User: The target is an acylphosphatase from Weissella, or possibly one domain of it: MIAKKVIVRGRVQGVGFRYFTKQLADKLGVTGVVWNASDGSVRIEAQADETVMTDFVNGVKVSPSPYGRVDSVESEIIPVDESRRVFKAI

The starting design is an 87-residue minibinder: SEEEEEEKEKEINLLVDFIINALKNAKPEDKKKAIKLIKKMVKEPGASEENYKELKKIVKKVLNEDSKESIEDLMEVVEREVKRIRQ

Here is the predicted structure of the unmutated complex.
Amino acid sequence: MIAKKVIVRGRVQGVGFRYFTKQLADKLGVTGVVWNASDGSVRIEAQADETVMTDFVNGVKVSPSPYGRVDSVESEIIPVDESRRVFKAI
Amino acid sequence: SEEEEEEKEKEINLLVDFIINALKNAKPEDKKKAIKLIKKMVKEPGASEENYKELKKIVKKVLNEDSKESIEDLMEVVEREVKRIRQ
Repeated sequence: MIAKKVIVRGRVQGVGFRYFTKQLADKLGVTGVVWNASDGSVRIEAQADETVMTDFVNGVKVSPSPYGRVDSVESEIIPVDESRRVFKAI
Repeated sequence: SEEEEEEKEKEINLLVDFIINALKNAKPEDKKKAIKLIKKMVKEPGASEENYKELKKIVKKVLNEDSKESIEDLMEVVEREVKRIRQ
């Protein structure tokens, strides 16, 4: 079980990115949250086993949304939050 | 012109693909209704508000209604792209 904070930049707001990210997370069994930040990025906090996390981040990198374009992805390891049970778009 | 109509049809198809991907777990009849509504909104601007509301009802039904933000994000894309294609 690993947790990451992920910052996604590009054409990622106003393109349904949060919805499709949630769909990807639910498909893979990832818990966490995704939101739009005021600097135009999409921010994600995700929890999963390492293999699942790799698949999730790869899906984010190619853009979960057909109208989206991901220009960069930055991530860092964060502490696991044992209370998280779902993935939410907020 | 013939080029403008061909490009417009390509843009309609992209928007249809977007909605079908968002509704991939929906019953075929709901997918067909969504496609018809999108095409009607692009081609018949006079009743777009009513068609938009009807599409939103389909999206809410399919998406389990547990994420209002996700539904609003999807509908924002539809409204924006319909306006862009009309122009």

Where do they meet?

Advisor: Binder helices 1 and 4 face a target surface made of the loop from Q13 to G16, the helical residues R18, Y19 and F20, and a second loop carrying P66 and Y67. All the structures and binding outcomes here come from computation, and none is a measurement. Each round is compared with the parent, the best design so far.

User: What happens with E76D and E81Y in the first round?

Advisor: The pair is predicted to weaken binding. In the parent, E76 only grazes target G14, while E81 forms a salt bridge with target R11 and rests against target Y67. The variant has no reliable pose, so its contacts are unknown and neither mutation can be singled out.

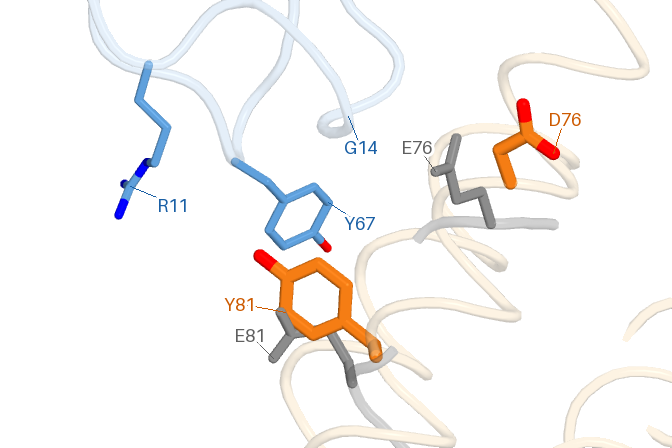
E76D and E81Y near target R11, G14 and Y67, with old side chains gray, new ones orange and target residues blue. In every panel, a dashed line is a polar contact in that particular model; the description keeps to bonds found in a majority of the models.

User: And E81W by itself?

Advisor: This is also predicted to bind worse, with an uncertain pose. Tryptophan cannot form the salt bridge to target R11 and is much bulkier than glutamate; either difference could matter.

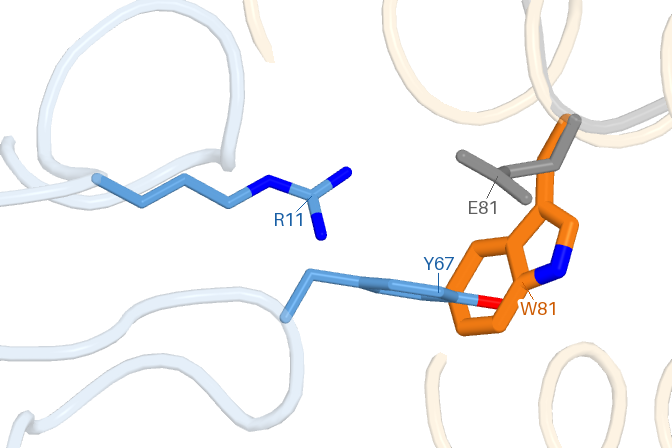
E81W laid onto the parent's pose, beside target R11 and Y67.

User: How about F18L, A22V and D73N together?

Advisor: They are predicted to weaken binding and leave no dependable pose. The binder gives up the F18 ring that lies against target F20, P66 and Y67, and the D73 charge that pairs with target R18. It also adds bulk at A22, whose backbone hydrogen-bonds with target Y19. Any of these could be responsible.

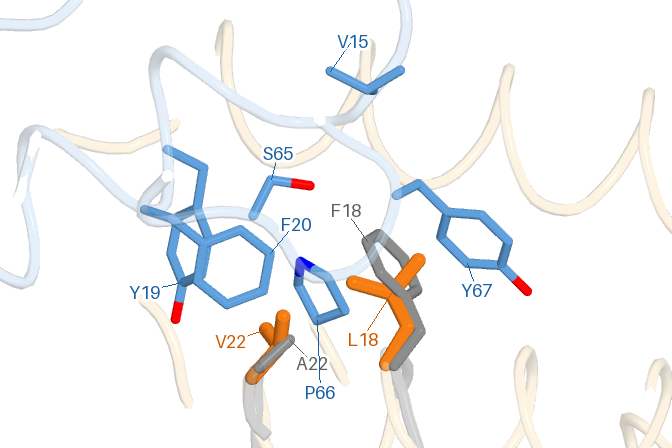
F18L and A22V laid onto the parent's pose, near target Y19, F20, P66 and Y67.

User: What does A22W do?

Advisor: The design is predicted to bind worse, and its placement is unclear. With its backbone close enough to hydrogen-bond to target Y19, position 22 may have little room for a large ring.

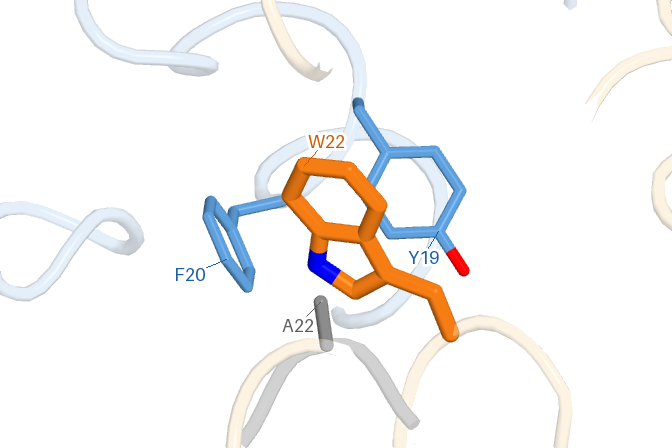
A22W beside target Y19 and F20.

User: What about D66K with L74I?

Advisor: Predicted binding is about the same, so the starting design remains the parent. Binder D66 only brushes target K22, and lysine there finds no lasting contact. Isoleucine at 74 leans on target Y19 as leucine does, and binder N21 settles against target F20.

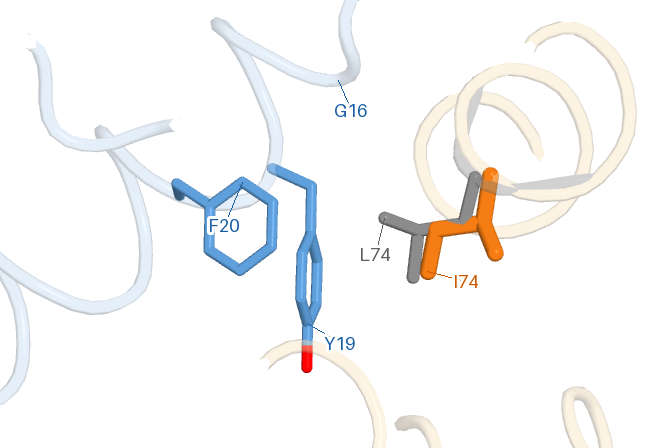
L74I near target G16, Y19 and F20.

User: And R80H with E81D?

Advisor: Together they are predicted to weaken binding, with no trustworthy pose. Binder R80 sits near the like charge of target R11, but it also hydrogen-bonds to the backbone of target G14. Both replacements are shorter and may fail to reach their partners.

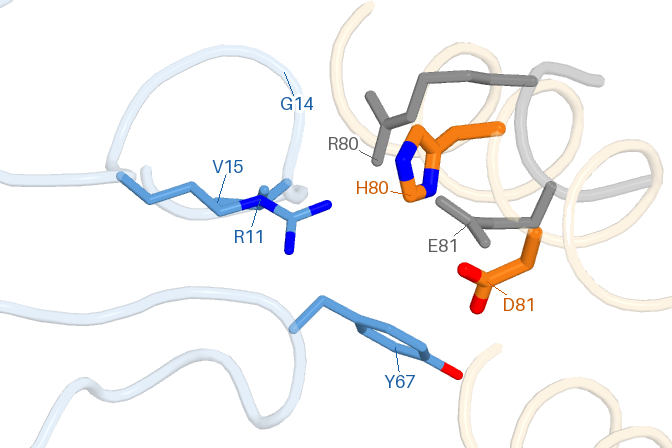
R80H and E81D near target R11, G14, V15 and Y67.

User: What does E81Q do?

Advisor: It leaves predicted binding essentially unchanged and is not kept. Glutamine loses the salt bridge to target R11 but still lies against target Y67. The charge therefore seems dispensable, and the earlier variants at 81 may instead suffer from size, shape or their accompanying mutations.

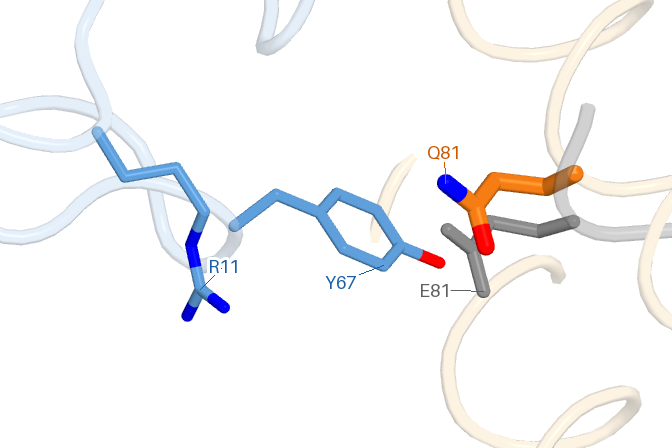
E81Q beside target R11 and Y67.

User: And D73H?

Advisor: The variant is predicted to bind worse and has no clear pose. Histidine replaces the carboxylate that pairs with target R18 with a mostly neutral ring, which suggests that this spot prefers an acid.

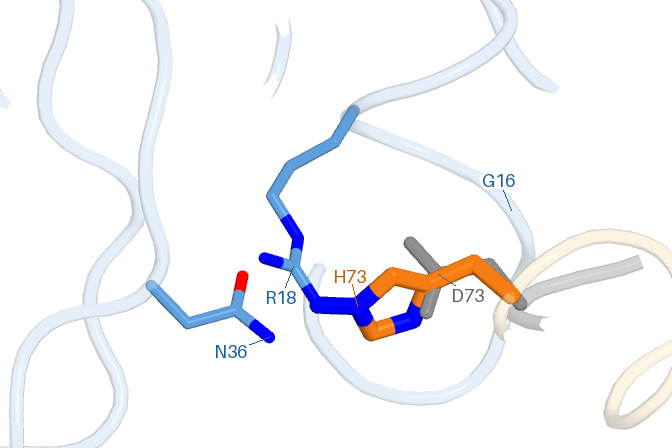
D73H near target G16, R18 and N36.

User: What happens with N21K?

Advisor: It is predicted to bind far better and becomes the parent. Asparagine hardly reaches target F20, whereas lysine lies against target F20 and P66 and makes a backbone hydrogen bond with target Q23. Binder K24 also comes to rest against Q23. Lysine's long hydrocarbon stem probably suits these nonpolar rings.

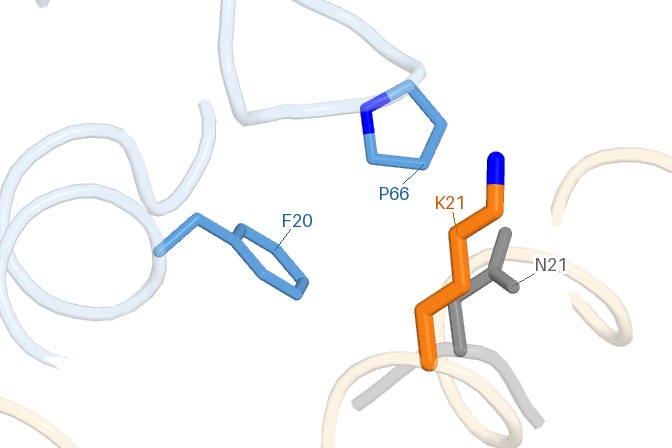
N21K beside target F20 and P66.

User: How does L14H fare?

Advisor: Predicted binding hardly changes, and the parent stays. Like leucine, histidine contacts target Y67, and it also meets target P66 and hydrogen-bonds to its backbone. The cost of burying a polar group may offset those gains.

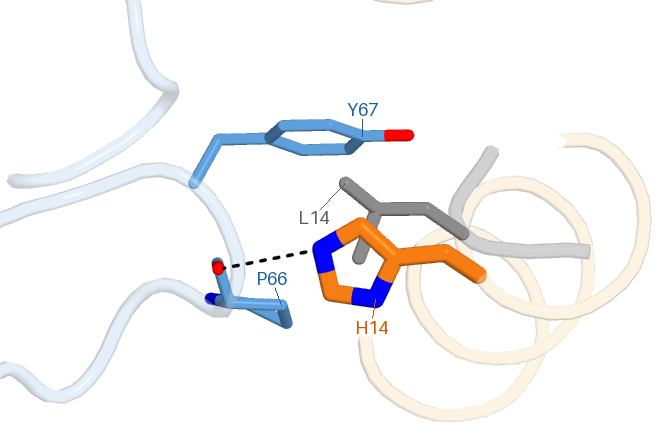
L14H beside target P66 and Y67.

User: What about D17Y?

Advisor: This mutation is predicted to strengthen binding and is carried forward. Aspartate only skims target P66, while tyrosine sits against it. Aromatic rings pair well with proline, a likely reason for the gain.

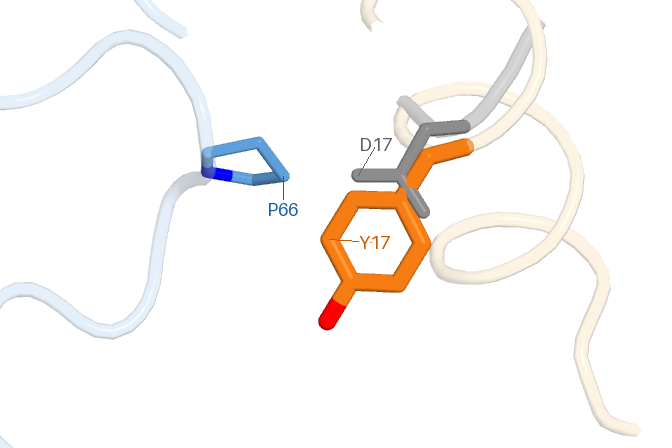
D17Y beside target P66.

User: And D73E with L74I?

Advisor: The pair is predicted to bind better, and both join the parent. Glutamate keeps the salt bridge to target R18 and, being longer, nestles against target G14 and G16 and hydrogen-bonds to the backbone of G14, V15 and G16. Backbone NH groups in such a loop can cradle an anion. Binder I74 keeps leucine's contact with target Y19 but loses the one with F20. The contacts point to D73E, though this round does not isolate it.

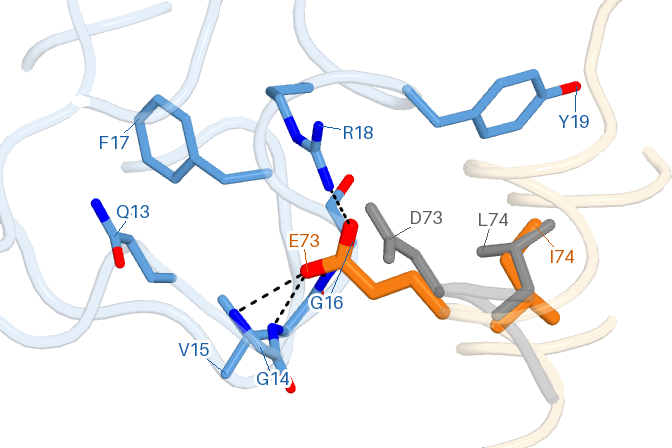
D73E and L74I beside target residues Q13 through Y19.

User: What does V77L do?

Advisor: It is predicted to weaken binding, so valine stays. Both side chains touch target V15 and Y67, and the contacts do not explain the loss. Leucine may simply be too large.

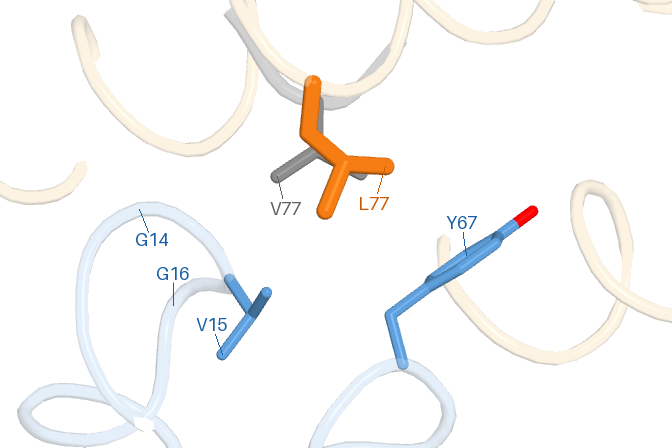
V77L near target G14, V15, G16 and Y67.

User: How about E11V, K24Q and S70G?

Advisor: This variant is predicted to bind far worse. Binder position 11 loses a faint contact with target Y67, and glycine at 70 retains little of serine's contact with target Y19. Binder Q24 stays against target Q23 and adds a hydrogen bond, but binder E73 loses its close fit to target G14 and its bond to V15. Glycine might loosen helix 4, although the effects cannot be separated.

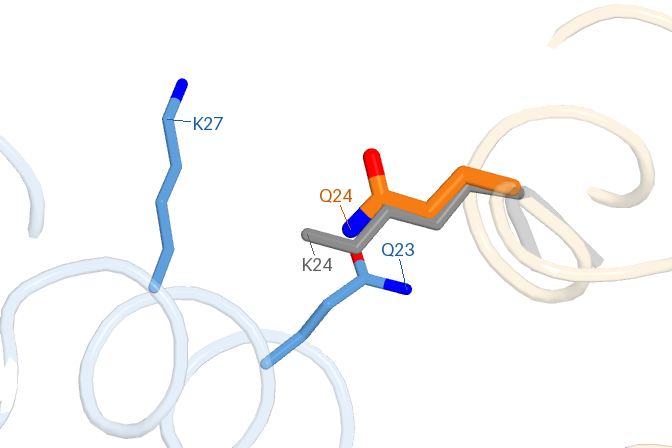
K24Q near target Q23 and K27.

User: And F18H, E69Q and E73D?

Advisor: They are predicted to weaken binding sharply, leaving no credible pose. A more polar ring replaces binder F18 amid target F20, P66 and Y67. Position 69 loses the charge that pairs with target R18, and the acid at 73 shortens, perhaps falling short of the target's G14 to G16 backbone. Each is a plausible cause.

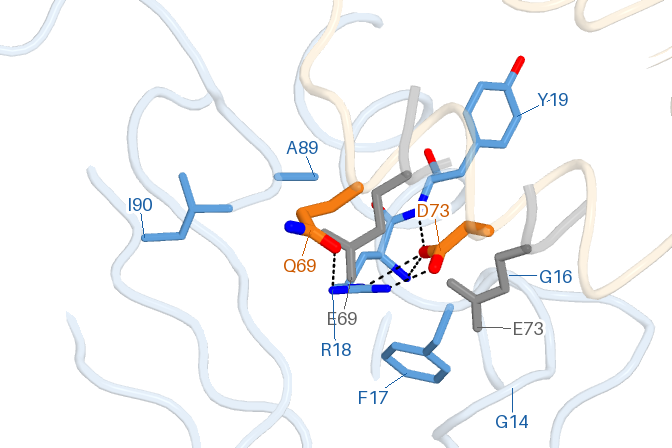
E73D and E69Q near target G14, G16, R18 and Y19.

User: What happens with S67F?

Advisor: The design is predicted to bind about as well as the parent, which stays. Serine in this binder loop has no stable partner, while phenylalanine reaches target Y19 and K22. Binder K24 loses its contact with target Q23, possibly cancelling the benefit.

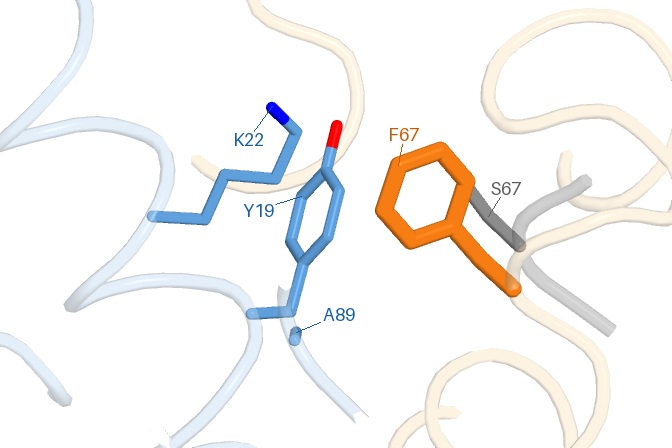
S67F near target Y19, K22 and A89.

User: What about F18Y, S67F and E76G?

Advisor: The combination is predicted to strengthen binding and becomes the parent. Binder Y18 keeps phenylalanine's contacts with target F20, P66 and Y67 and adds a hydrogen bond to the target's V15 backbone, presumably through its hydroxyl. Binder F67 meets target Y19, K22 and A89, and position 76 has no lasting contact before or after. Meanwhile, binder A22 and E73 lose hydrogen bonds to target Q23 and V15, respectively, and I74 leaves target Y19. Since S67F alone is neutral, F18Y is a plausible contributor, but it is never tried separately.

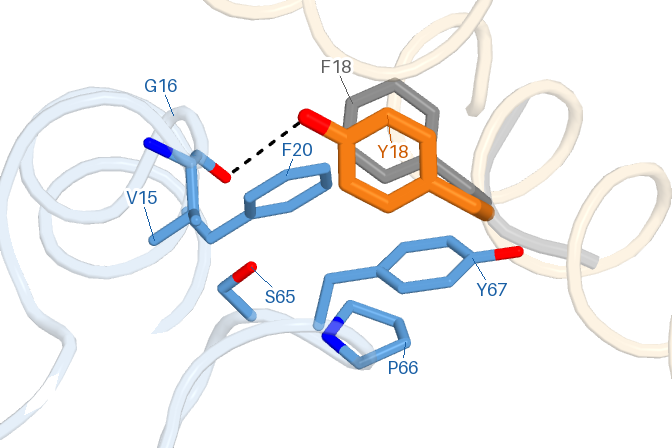
F18Y among target V15, G16, F20, S65, P66 and Y67.

User: Which design is best overall?

Advisor: That latest parent, carrying D17Y, F18Y, N21K, S67F, D73E, L74I and E76G. It is predicted to bind far better than the start, and its modelled interface is well defined.

Its sequence is: SEEEEEEKEKEINLLVYYIIKALKNAKPEDKKKAIKLIKKMVKEPGASEENYKELKKIVKKVLNEDFKESIEEIMGVVEREVKRIRQ

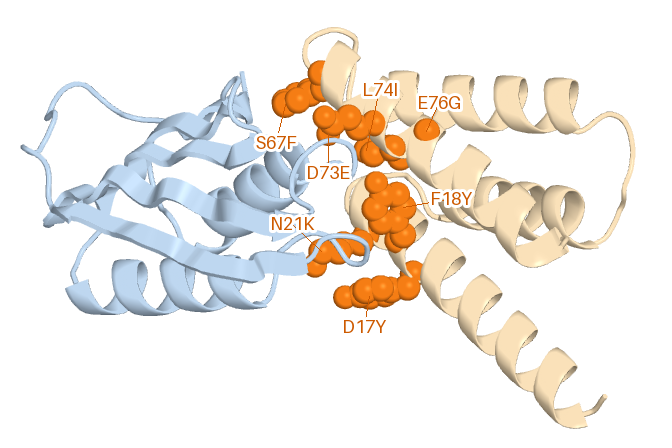
The final complex, with the target pale blue, the binder pale orange and the side chains that differ from the start as orange spheres.

User: What does this target want from a binder?

Advisor: The predictions favor covering target F20, P66 and Y67 with rings and long side chains from helix 1: tyrosine at 17, an aromatic residue such as tyrosine at 18, and lysine at 21. The mutations at 17 and 21 each help on their own. Binder L14, L15, V77 and E81 surround target Y67, while L63 and F67 cover target Y19.

They also favor acids facing target R18, with glutamate at binder position 69 and especially at 73, where it can reach the backbone of the target's glycine-rich loop. Position 81 accepts glutamate or glutamine.

The predictions argue against large rings at binder positions 22 and 81, histidine at 73 and leucine at 77. Leucine or histidine at 18 and glycine at 70 are suspect too, though they appear only in combinations. Extra contacts alone, as with L14H or S67F, need not improve predicted binding.